# Reshaping an antibody Fv against a bacterial glycosyltransferase

The target is a bacterial glycosyltransferase family 2 protein, possibly just one domain of it, and the binder is an antibody Fv.

Target sequence: MDKKTVSLIIPCYNEENNIRFACQEISQVCSKLHHKYEFEALFVDDGSTDNTVLEITQLKKKHPNIELIEFSKNFGKEIATTAGIHNCQGDCCVIIDADMQYPIEKLPEFLDKWEQGNEVVVGIRDKKRQIIL

Starting Fv sequences: VH: DVQLQESGPSLVKPSQTLSLTCSVTGDSIEGQTWSWIRKFPGNRLEYMGFVFDDEDNYYNPSLKSRISITRDTSKNQYYLDLNSVTTEDTATYYCANLGDGYWGQGTLVTVSA VL: DIVLTQSPATLSVTPGNSVSLSCRASQSVKKRLHWYQQKSHESPRLLIKYSNMKESGIPSRFSGSGSGTDFTLSINSVETEDFGMYFCQQQDNPSRTFGGGTKLEIK

Folding the sequences together gives this model.
């Protein structure tokens, strides 16, 4: 019996003021979905020069399902996103901007569409679909 | 489903502390943001603040020295304390989960000698 | 802090006509602007999130638009049940503020 895992990929560059609130908004949506899914969050720090990494590190202490990849310098959002996709463990990946410009409240809708339109192999890292927010 | 219910005094004297409770049923308060909002006579709404967990909250700067918002997960309740009230704090007080659009019925608190 | 200015303060309309309500922010809130309806003796009701995302159960005659500082709530063919107060609210973290409201009343 398999409960699917959803990996949330959060690329970050100088987002010290947004990390805390991204976590809150993600938590609120995920709390309504934990009966169907398990969630992991992978923050990819793209070489931030502010307190972004410190903020993420504090979140990791409180939340065992949060992970961090830290770049030595800024490589750009596309590279940070790709690193997140390659390092996630979930059955699908969802890209979330750290400033929460896209409403995370659409996540259940996107996950429903994902499940309707695929022949998913549980436990795979070779999933055919990605949800890009 | 999820319901929010405010409780507390309807009359508070100036200089006292206004204390309200929001009781939440139908879901756990853990992992969610819980707000207090008030509506003044004349239909003006003011966002007062939120609590997410014991260490993660936000207060409106205009209230920052007087307000405290806390929670008790074992009772599934969260609280508003507003110190040193004046007649200008007379309002209908709402508890709310703004992310999900759930609001309590509101409770009128009058500050009067 | 971020001030939201709603105009007009009162809008009188004959049912069947269409209206637009304005909300202007003192600085950009991007798309993090929400619209509420409040009728007498009721709690606020969320209509629109994030400028243009209509909530479940809200009639199709309601729509929202705008980004940055200028936002509009439109009601096509107003019905008698639509009269009441309308508030905008911004969520440009950590700040949360409400506009002063627009009263929609029967002409």
């Amino acid at each position: 019996m398999d409960k699917k895992t959803v990996s949330l990929i959060i690329p970050c560059y100088n987002e010290e003021n947004n990390i805390r609130f991204a976590c809150q908004e993600i938590s609120q949506v995920c709390s309504k979905l934990h009966h169907k899914y398990e969630f992991e969050a992978l923050f990819v720090d793209d070489g931030s020069t502010d307190n972004t990494v410190l903020e993420i590190t504090q979140l990791k202490k409180k939340h065992p399902n949060i992970e961090l990849i830290e770049f030595s310098k800024n490589f750009g959002k596309e590279i940070a996103t790709t690193a997140g996709i390659h390092n996630c463990q979930g059955d699908c990946c969802v890209i979330i901007d750290a400033d929460m410009q896209y409403p995370i409240e659409k996540l259940p809708e996107f996950l429903d569409k994902w499940e309707q339109g695929n022949e998913v192999v549980v436990g795979i890292r070779d999933k055919k679909r990605q949800i890009i927010l | 489903d999820v319901q929010l219910q405010e409780s507390g005094p309807s009359l508070v004297k100036p200089s006292q502390t206004l204390s309200l409770t929001c009781s939440v049923t139908g879901d756990s308060i853990e992992g969610q943001t819980w707000s207090w909002i008030r509506k003044f006579p004349g239909n003006r709404l003011e966002y007062m603040g939120f609590v997410f967990d014991d260490e993660d909250n936000y207060y409106n700067p205009s209230l920052k020295s007087r307000i405290s918002i806390t929670r008790d997960t074992s009772k599934n309740q969260y609280y508003l304390d507003l110190n040193s009230v004046t007649t200008e704090d007379t309002a209908t007080y709402y508890c709310a989960n703004l992310g999900d659009g759930y609001w309590g019925q509101g409770t009128l608190v009058t500050v009067s000698a | 802090d971020i001030v939201l200015t709603q105009s007009p303060a009162t809008l009188s309309v004959t049912p069947g006509n269409s209206v637009s309500l304005s909300c202007r922010a003192s600085q950009s809130v991007k798309k993090r602007l929400h619209w509420y309806q409040q009728k007498s003796h009721e709690s606020p009701r969320l209509l629109i999130k994030y400028s243009n995302m209509k909530e479940s159960g809200i009639p199709s005659r309601f729509s929202g638009s705008g980004s940055g500082t200028d936002f509009t709530l439109s009601i096509n063919s107003v019905e008698t049940e639509d009269f009441g107060m309308y508030f905008c609210q911004q969520q440009d973290n950590p700040s949360r503020t409400f506009g002063g409201g627009t009263k929609l009343e029967i002409k």

The site centers on a helical stretch of the target from R20 to K32, with K62 on one flank and residues M100 to K106 on the other. The heavy chain lies along the helix, while the light chain meets F21, E25 and the M100 to K106 patch. Binder residues carry the prefix H: or L: and are numbered sequentially along each chain; target residues have no prefix.

Every structure and outcome here comes from a computer model, not from an experiment. Each step is compared with the parent, the best design up to that point.

## Step 1

H:F52 packs against Q24 and S27, while H:D56 forms a salt bridge with R20 and a hydrogen bond with Q24. What follows from F to W at position H:52 together with D to E at position H:56?

Prediction: The variant ranks far lower, and the model cannot place it reliably. Both substitutions preserve chemical character but add size, so this part of CDR-H2 may have little spare room. Either could be responsible, and neither is kept.

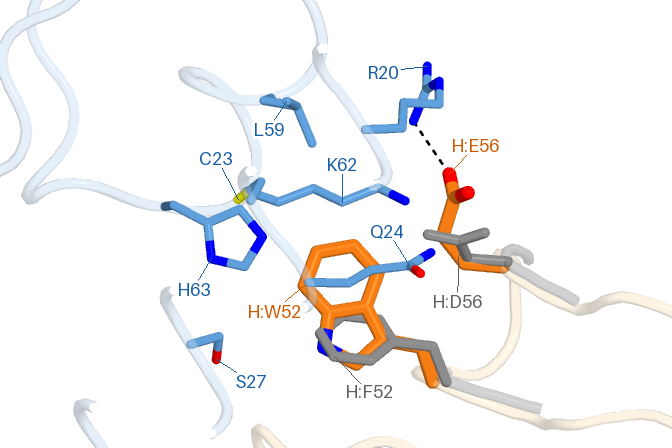
F to W at H:52 and D to E at H:56 near R20, Q24, S27 and K62, with old side chains gray, new ones orange and target residues blue. Each close-up shows one of several predicted models, with close polar atoms joined by dashes; the text counts only contacts that most of the models share.

## Step 2

H:Q32 rests on Q28, and H:G99 grazes Q28 and E105. L:R32 pairs with E25 and hydrogen-bonds to the M100 backbone, while L:Q91 just reaches E25. How does the design fare with Q to S at position H:32, G to T at H:99, R to F at L:32 and Q to Y at L:91?

Prediction: It scores far below the parent, with no dependable binding mode, and is dropped. Phenylalanine can supply neither of the arginine's polar bonds, a plausible cost, though the four substitutions cannot be separated.

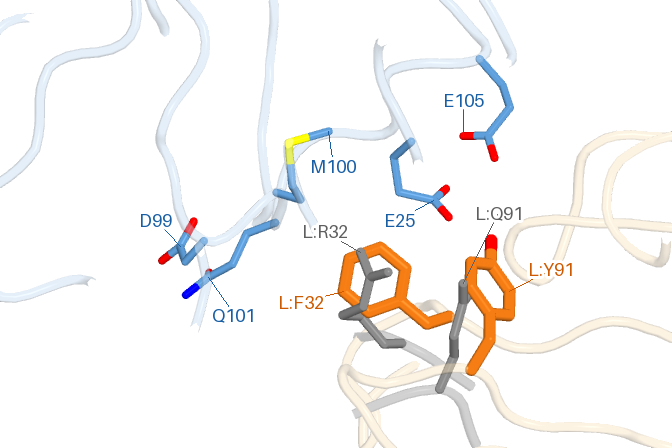
R to F at L:32 and Q to Y at L:91 beside E25, M100 and Q101.

## Step 3

H:Q32 lies against Q28, and H:F50 covers F21 and Q24. What is the effect of Q to H at position H:32 with F to I at position H:50?

Prediction: The pair underperforms in silico, so the parent stays. The Fv shifts, H:H32 only brushes Q24, and H:I50 has no lasting contact. H:F52 moves onto R20 and F21, and CDR-H1 loses its backbone hydrogen bonds to S27 and Q28. The aromatic ring at H:50 may help hold the Fv in register, but the histidine could also be at fault.

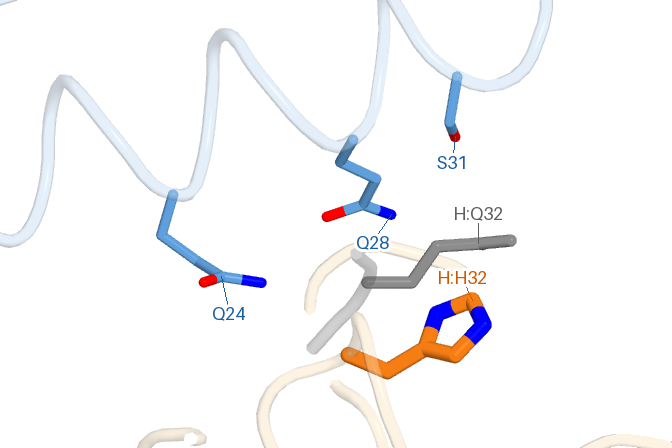
Q to H at H:32 with Q24, Q28 and S31.

## Step 4

H:G31 hydrogen-bonds through its backbone to S27 and to the backbone of Q28. What does G to N at position H:31 do?

Prediction: The variant ranks about level with the parent and is not adopted. The asparagine packs on S31 in place of the glycine's bonds. H:T33 adds a hydrogen bond to Q28 and H:D56 a salt bridge to K62, while contacts from H:F52 to S27, H:D56 to Q24 and H:N97 to Q28 lapse. Gains and losses appear to cancel.

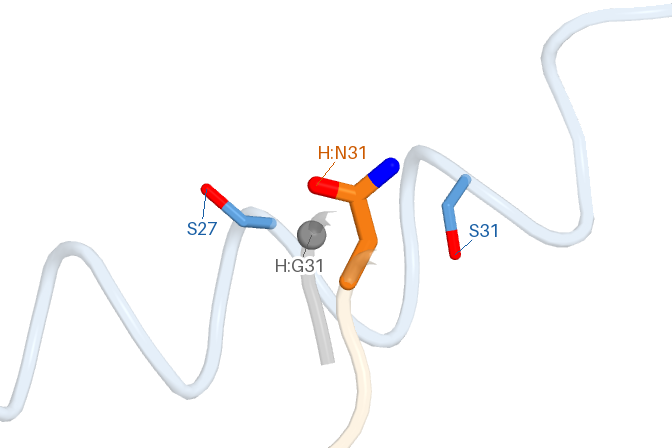
G to N at H:31 next to S27 and S31.

## Step 5

The backbones of H:G31 and H:T33 bond to Q28, with H:G31 also reaching S27. H:D56 and H:D100 form salt bridges with R20 and K32, respectively. What happens with G to L at position H:31, T to S at H:33, D to L at H:56 and D to Q at H:100?

Prediction: The set is predicted to impair binding severely, and no trustworthy complex emerges. Removing the acidic partners of both R20 and K32 is a likely cause, although no single substitution can be blamed. The parent is retained.

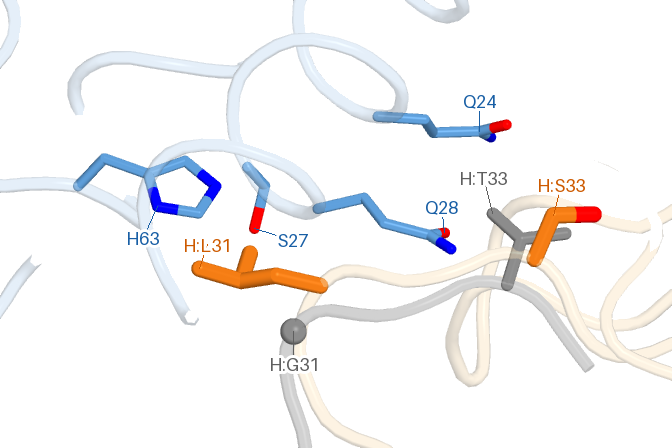
G to L at H:31 and T to S at H:33 near Q24, S27 and Q28, with the variant superimposed on the parent's pose.

## Step 6

H:N57 hydrogen-bonds to R20 through its backbone. How does N to T at position H:57 compare?

Prediction: It scores about the same, and the parent is unchanged. Threonine keeps the bond, as might be expected of a main-chain contact. The H:G31 bonds to S27 and Q28 and the H:D53 bridge to K62 disappear without an evident penalty, which the contacts do not explain.

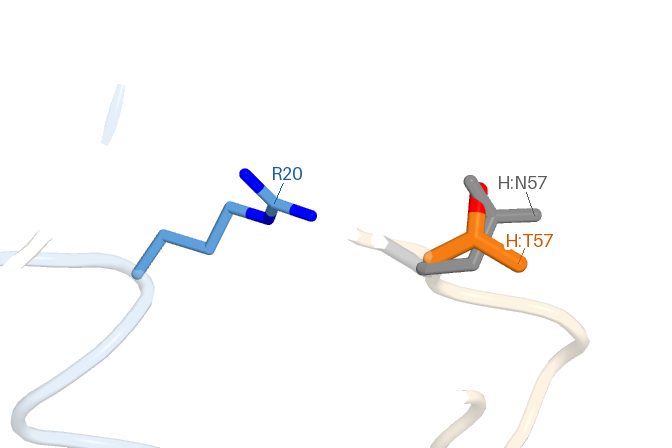
N to T at H:57 beside R20.

## Step 7

H:D100 packs against K32 and forms a salt bridge with it. What comes of D to E at position H:100?

Prediction: This substitution is predicted to diminish binding and is discarded. The glutamate still touches K32, but the salt bridge is gone. Its extra methylene probably carries the carboxylate out of position, so matching the charge is not enough.

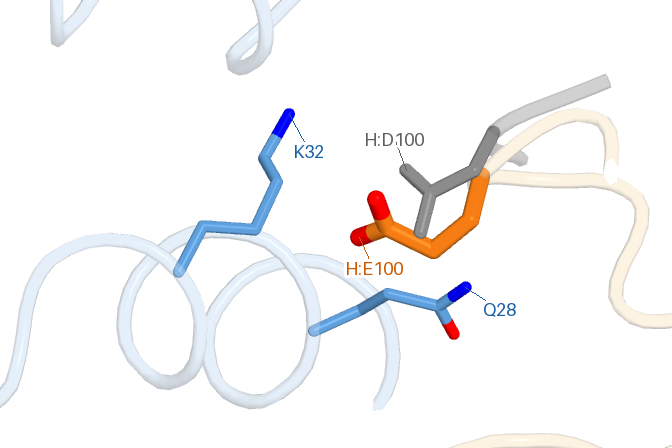
D to E at H:100 with Q28 and K32.

## Step 8

H:G31 bonds to S27 and Q28, H:F52 lies on Q24 and S27, and H:D56 engages R20 and Q24. L:Y50 packs on P103 and E105 and hydrogen-bonds to the latter. Where does the design rank with G to S at position H:31, F to Y at H:52, D to E at H:56 and Y to D at L:50?

Prediction: It ranks far lower, with no settled placement on the target, and the parent stands. Aspartate at L:50 removes a packing ring and may repel E105. The variant also repeats step 1's pattern of enlarging H:52 and H:56, so several explanations remain open.

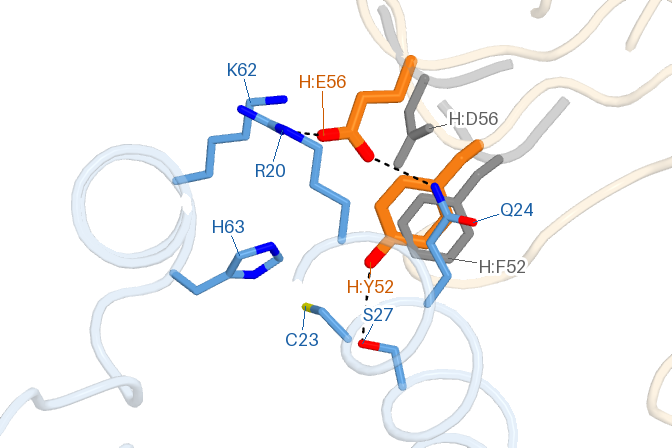
D to E at H:56 and F to Y at H:52 among R20, Q24, S27 and K62.

## Step 9

L:K31 lightly touches Q101, while H:E55, L:N52 and L:D92 have no consistent target contact. What results from E to D at position H:55, K to I at L:31, N to D at L:52 and D to M at L:92?

Prediction: The variant outperforms the parent in silico, and all four substitutions carry forward. H:D55 forms a salt bridge with K62, and L:I31 packs on P103 and R125. L:D52 and L:M92 remain without steady contacts. The new charge pair and the nonpolar fit against proline are plausible contributors, though their shares are unknown.

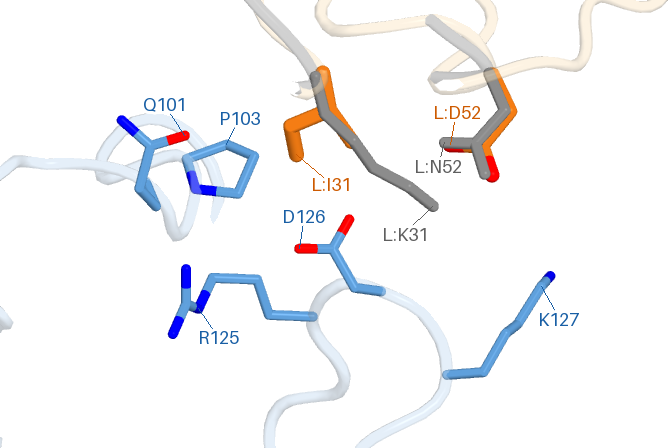
K to I at L:31 and N to D at L:52 near Q101, P103 and R125.

## Step 10

In the new parent, H:G31 still makes its backbone bonds to S27 and Q28. How does G to N at position H:31 behave in this setting?

Prediction: Again the ranking barely moves, and glycine stays. H:N31 packs on S31, H:T33 and H:F52 gain contacts with Q28, and L:K30 pairs with D99. H:F52 leaves S27, and H:N97 releases Q28. The position seems to accept a side chain, but asparagine brings no net benefit.

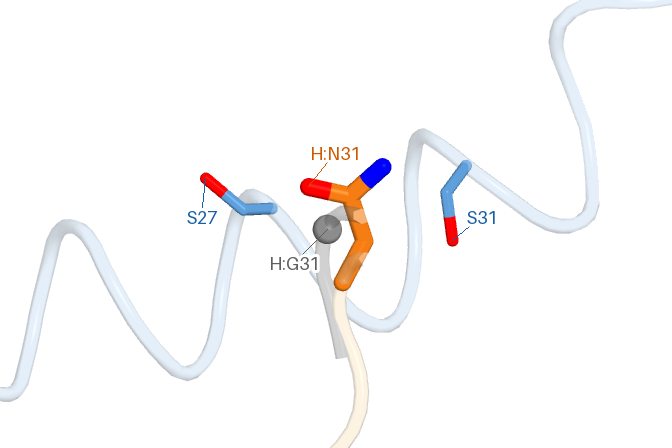
G to N at H:31 alongside S27 and S31.

## Step 11

H:D56 holds R20 by a salt bridge and Q24 by a hydrogen bond. What is the effect of D to S at position H:56?

Prediction: The variant scores below the parent and is set aside. Serine manages only a hydrogen bond to R20, and the Fv shifts. H:F52 moves onto R20, while CDR-H1 gives up contacts with S27 and Q28. Aspartate likely anchors this end of the helix. The glutamate and leucine variants fit that reading, although they carry other substitutions too.

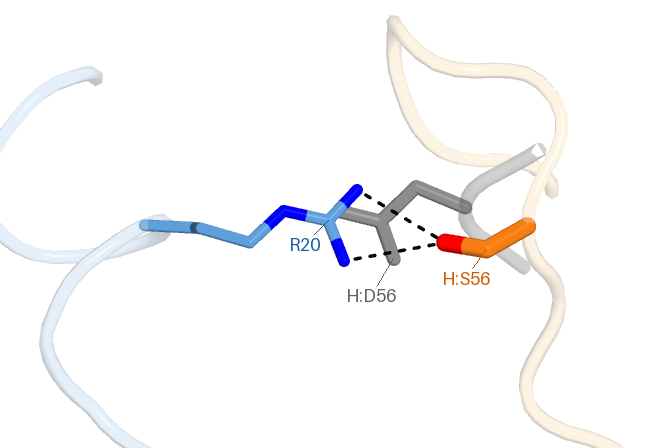
D to S at H:56 beside R20, with the parent superimposed on the variant's pose.

## Step 12

H:D55 forms a salt bridge with K62. What does D to K at position H:55 do?

Prediction: Reversing the charge is predicted to impair binding, so aspartate remains. The lysine finds no stable partner, and the neighboring bonds from H:D56 to Q24 and H:N57 to R20 are lost. Repulsion from K62 may unsettle the loop.

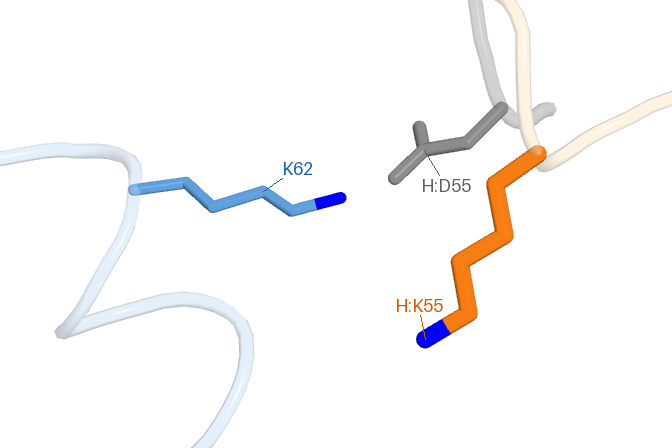
D to K at H:55 with K62.

## Step 13

H:G31 bonds through its backbone to S27 and Q28, and H:T33 does likewise to Q28. How does the design respond to G to L at position H:31 with T to I at position H:33?

Prediction: The pair is predicted to boost binding, and the variant becomes the parent. H:L31 packs on S27 and S31, while H:I33 packs on Q24 and Q28 and keeps the backbone bond. H:Q32 gains a bond to the Q28 backbone, though H:F52 loses S27 and H:N97 loses Q28.

Aliphatic side chains can cover the carbon portions of polar residues, which probably helps here, but neither substitution is tested alone. Leucine at H:31 also appears in step 5, suggesting that its companions cause that result.

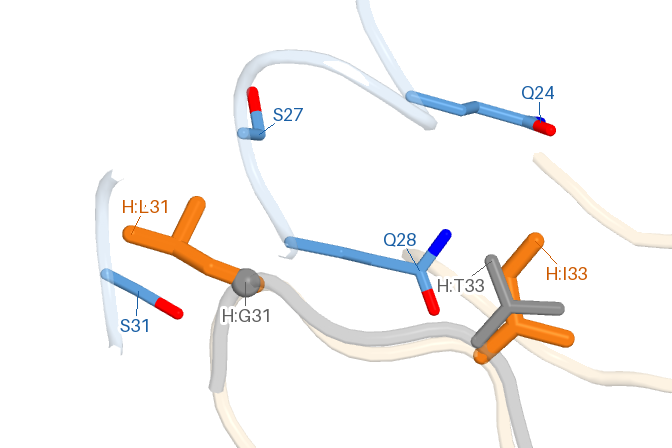
G to L at H:31 and T to I at H:33 along Q24, S27, Q28 and S31.

## Step 14

H:I33 packs on Q24 and Q28 and bonds to Q28 through its backbone, while the H:N57 backbone bonds to R20. What follows from I to R at position H:33 with N to T at position H:57?

Prediction: The variant ranks lower and is not kept. Yet H:R33 forms a salt bridge with E25, hydrogen-bonds to Q24 and the F21 backbone, and retains the Q28 bond. H:T57 keeps its bond to R20, while H:Q32 loses the Q28 backbone.

Since the threonine is neutral in step 6, arginine is the likelier cause. Burying its charge near E25, which already has L:R32 as a partner, may cost more than the new bonds return.

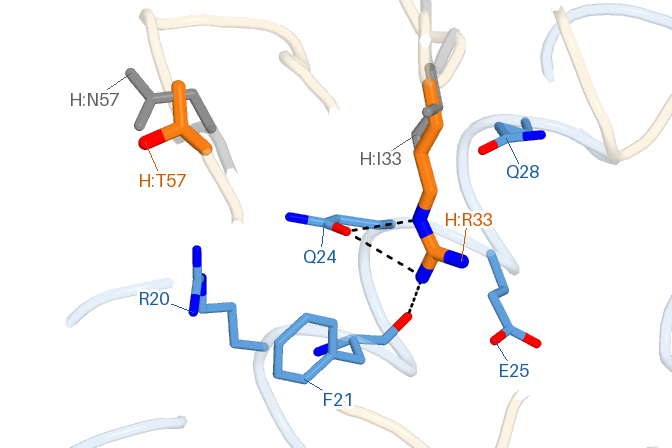
I to R at H:33 and N to T at H:57 with R20, F21, Q24, E25 and Q28.

## Step 15

H:G99, in CDR-H3, has no persistent contact in this parent. What happens with G to M at position H:99?

Prediction: The variant scores above the parent and is adopted. Methionine packs on E25, Q28 and E105, apparently filling a gap between the two parts of the site. H:L31 gains a backbone bond with Q28, H:Q32 trades bonds to S31 and the Q28 backbone for one to K32, and H:F52 returns to S27. H:I33 stops packing on Q28.

A flexible, unbranched side chain may suit this space. The branched threonine of step 2 comes with too many other changes to judge.

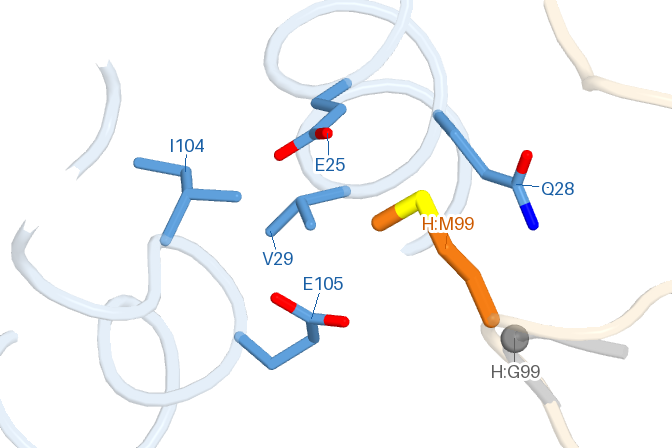
G to M at H:99 among E25, Q28, V29, I104 and E105.

## The resulting design

The step 15 variant is the best overall. It ranks far above the starting Fv, and its interface is modelled with confidence. It carries H:L31, H:I33, H:D55, H:M99, L:I31, L:D52 and L:M92.

Final Fv sequences: VH: DVQLQESGPSLVKPSQTLSLTCSVTGDSIELQIWSWIRKFPGNRLEYMGFVFDDDDNYYNPSLKSRISITRDTSKNQYYLDLNSVTTEDTATYYCANLMDGYWGQGTLVTVSA VL: DIVLTQSPATLSVTPGNSVSLSCRASQSVKIRLHWYQQKSHESPRLLIKYSDMKESGIPSRFSGSGSGTDFTLSINSVETEDFGMYFCQQQMNPSRTFGGGTKLEIK

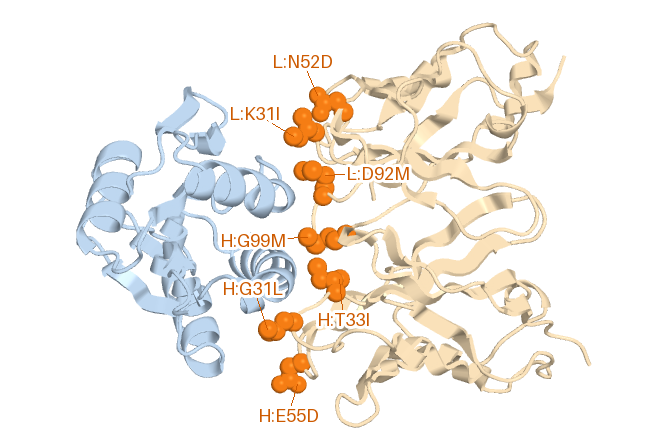
The final complex, with the target pale blue, the Fv pale orange and side chains that differ from the start as orange spheres.

## What this target wants

The predictions favor short acidic side chains facing the target's basic residues, most clearly H:D56 at R20 and H:D100 at K32. Near K62 they prefer aspartate to lysine at H:55, although H:D53 supplies the salt bridge in the final model.

Between these charges, they favor nonpolar packing along the helix: H:M99 against E25, Q28 and E105, and the H:L31 and H:I33 pair against Q24, S27 and S31. H:F50 and H:F52 cover F21, Q24 and S27, and every variant replacing either ranks lower, always with other substitutions present.

On the light chain, the best model keeps the positive charges of L:R32 and L:K49 opposite E25 and E105. L:I31, L:Y50 and L:M53 pack on P103, while L:N93 and L:P94 meet F21. These roles rest on modelled contacts and combined substitutions, so they are less certain.

The predictions argue against lengthening H:D100, removing the charge at H:56, placing lysine near K62 and, probably, using arginine at H:33 or enlarging H:52 and H:56 together. Overall they favor preserving the well-placed charge pairs and filling the gaps between them with uncharged, aliphatic side chains.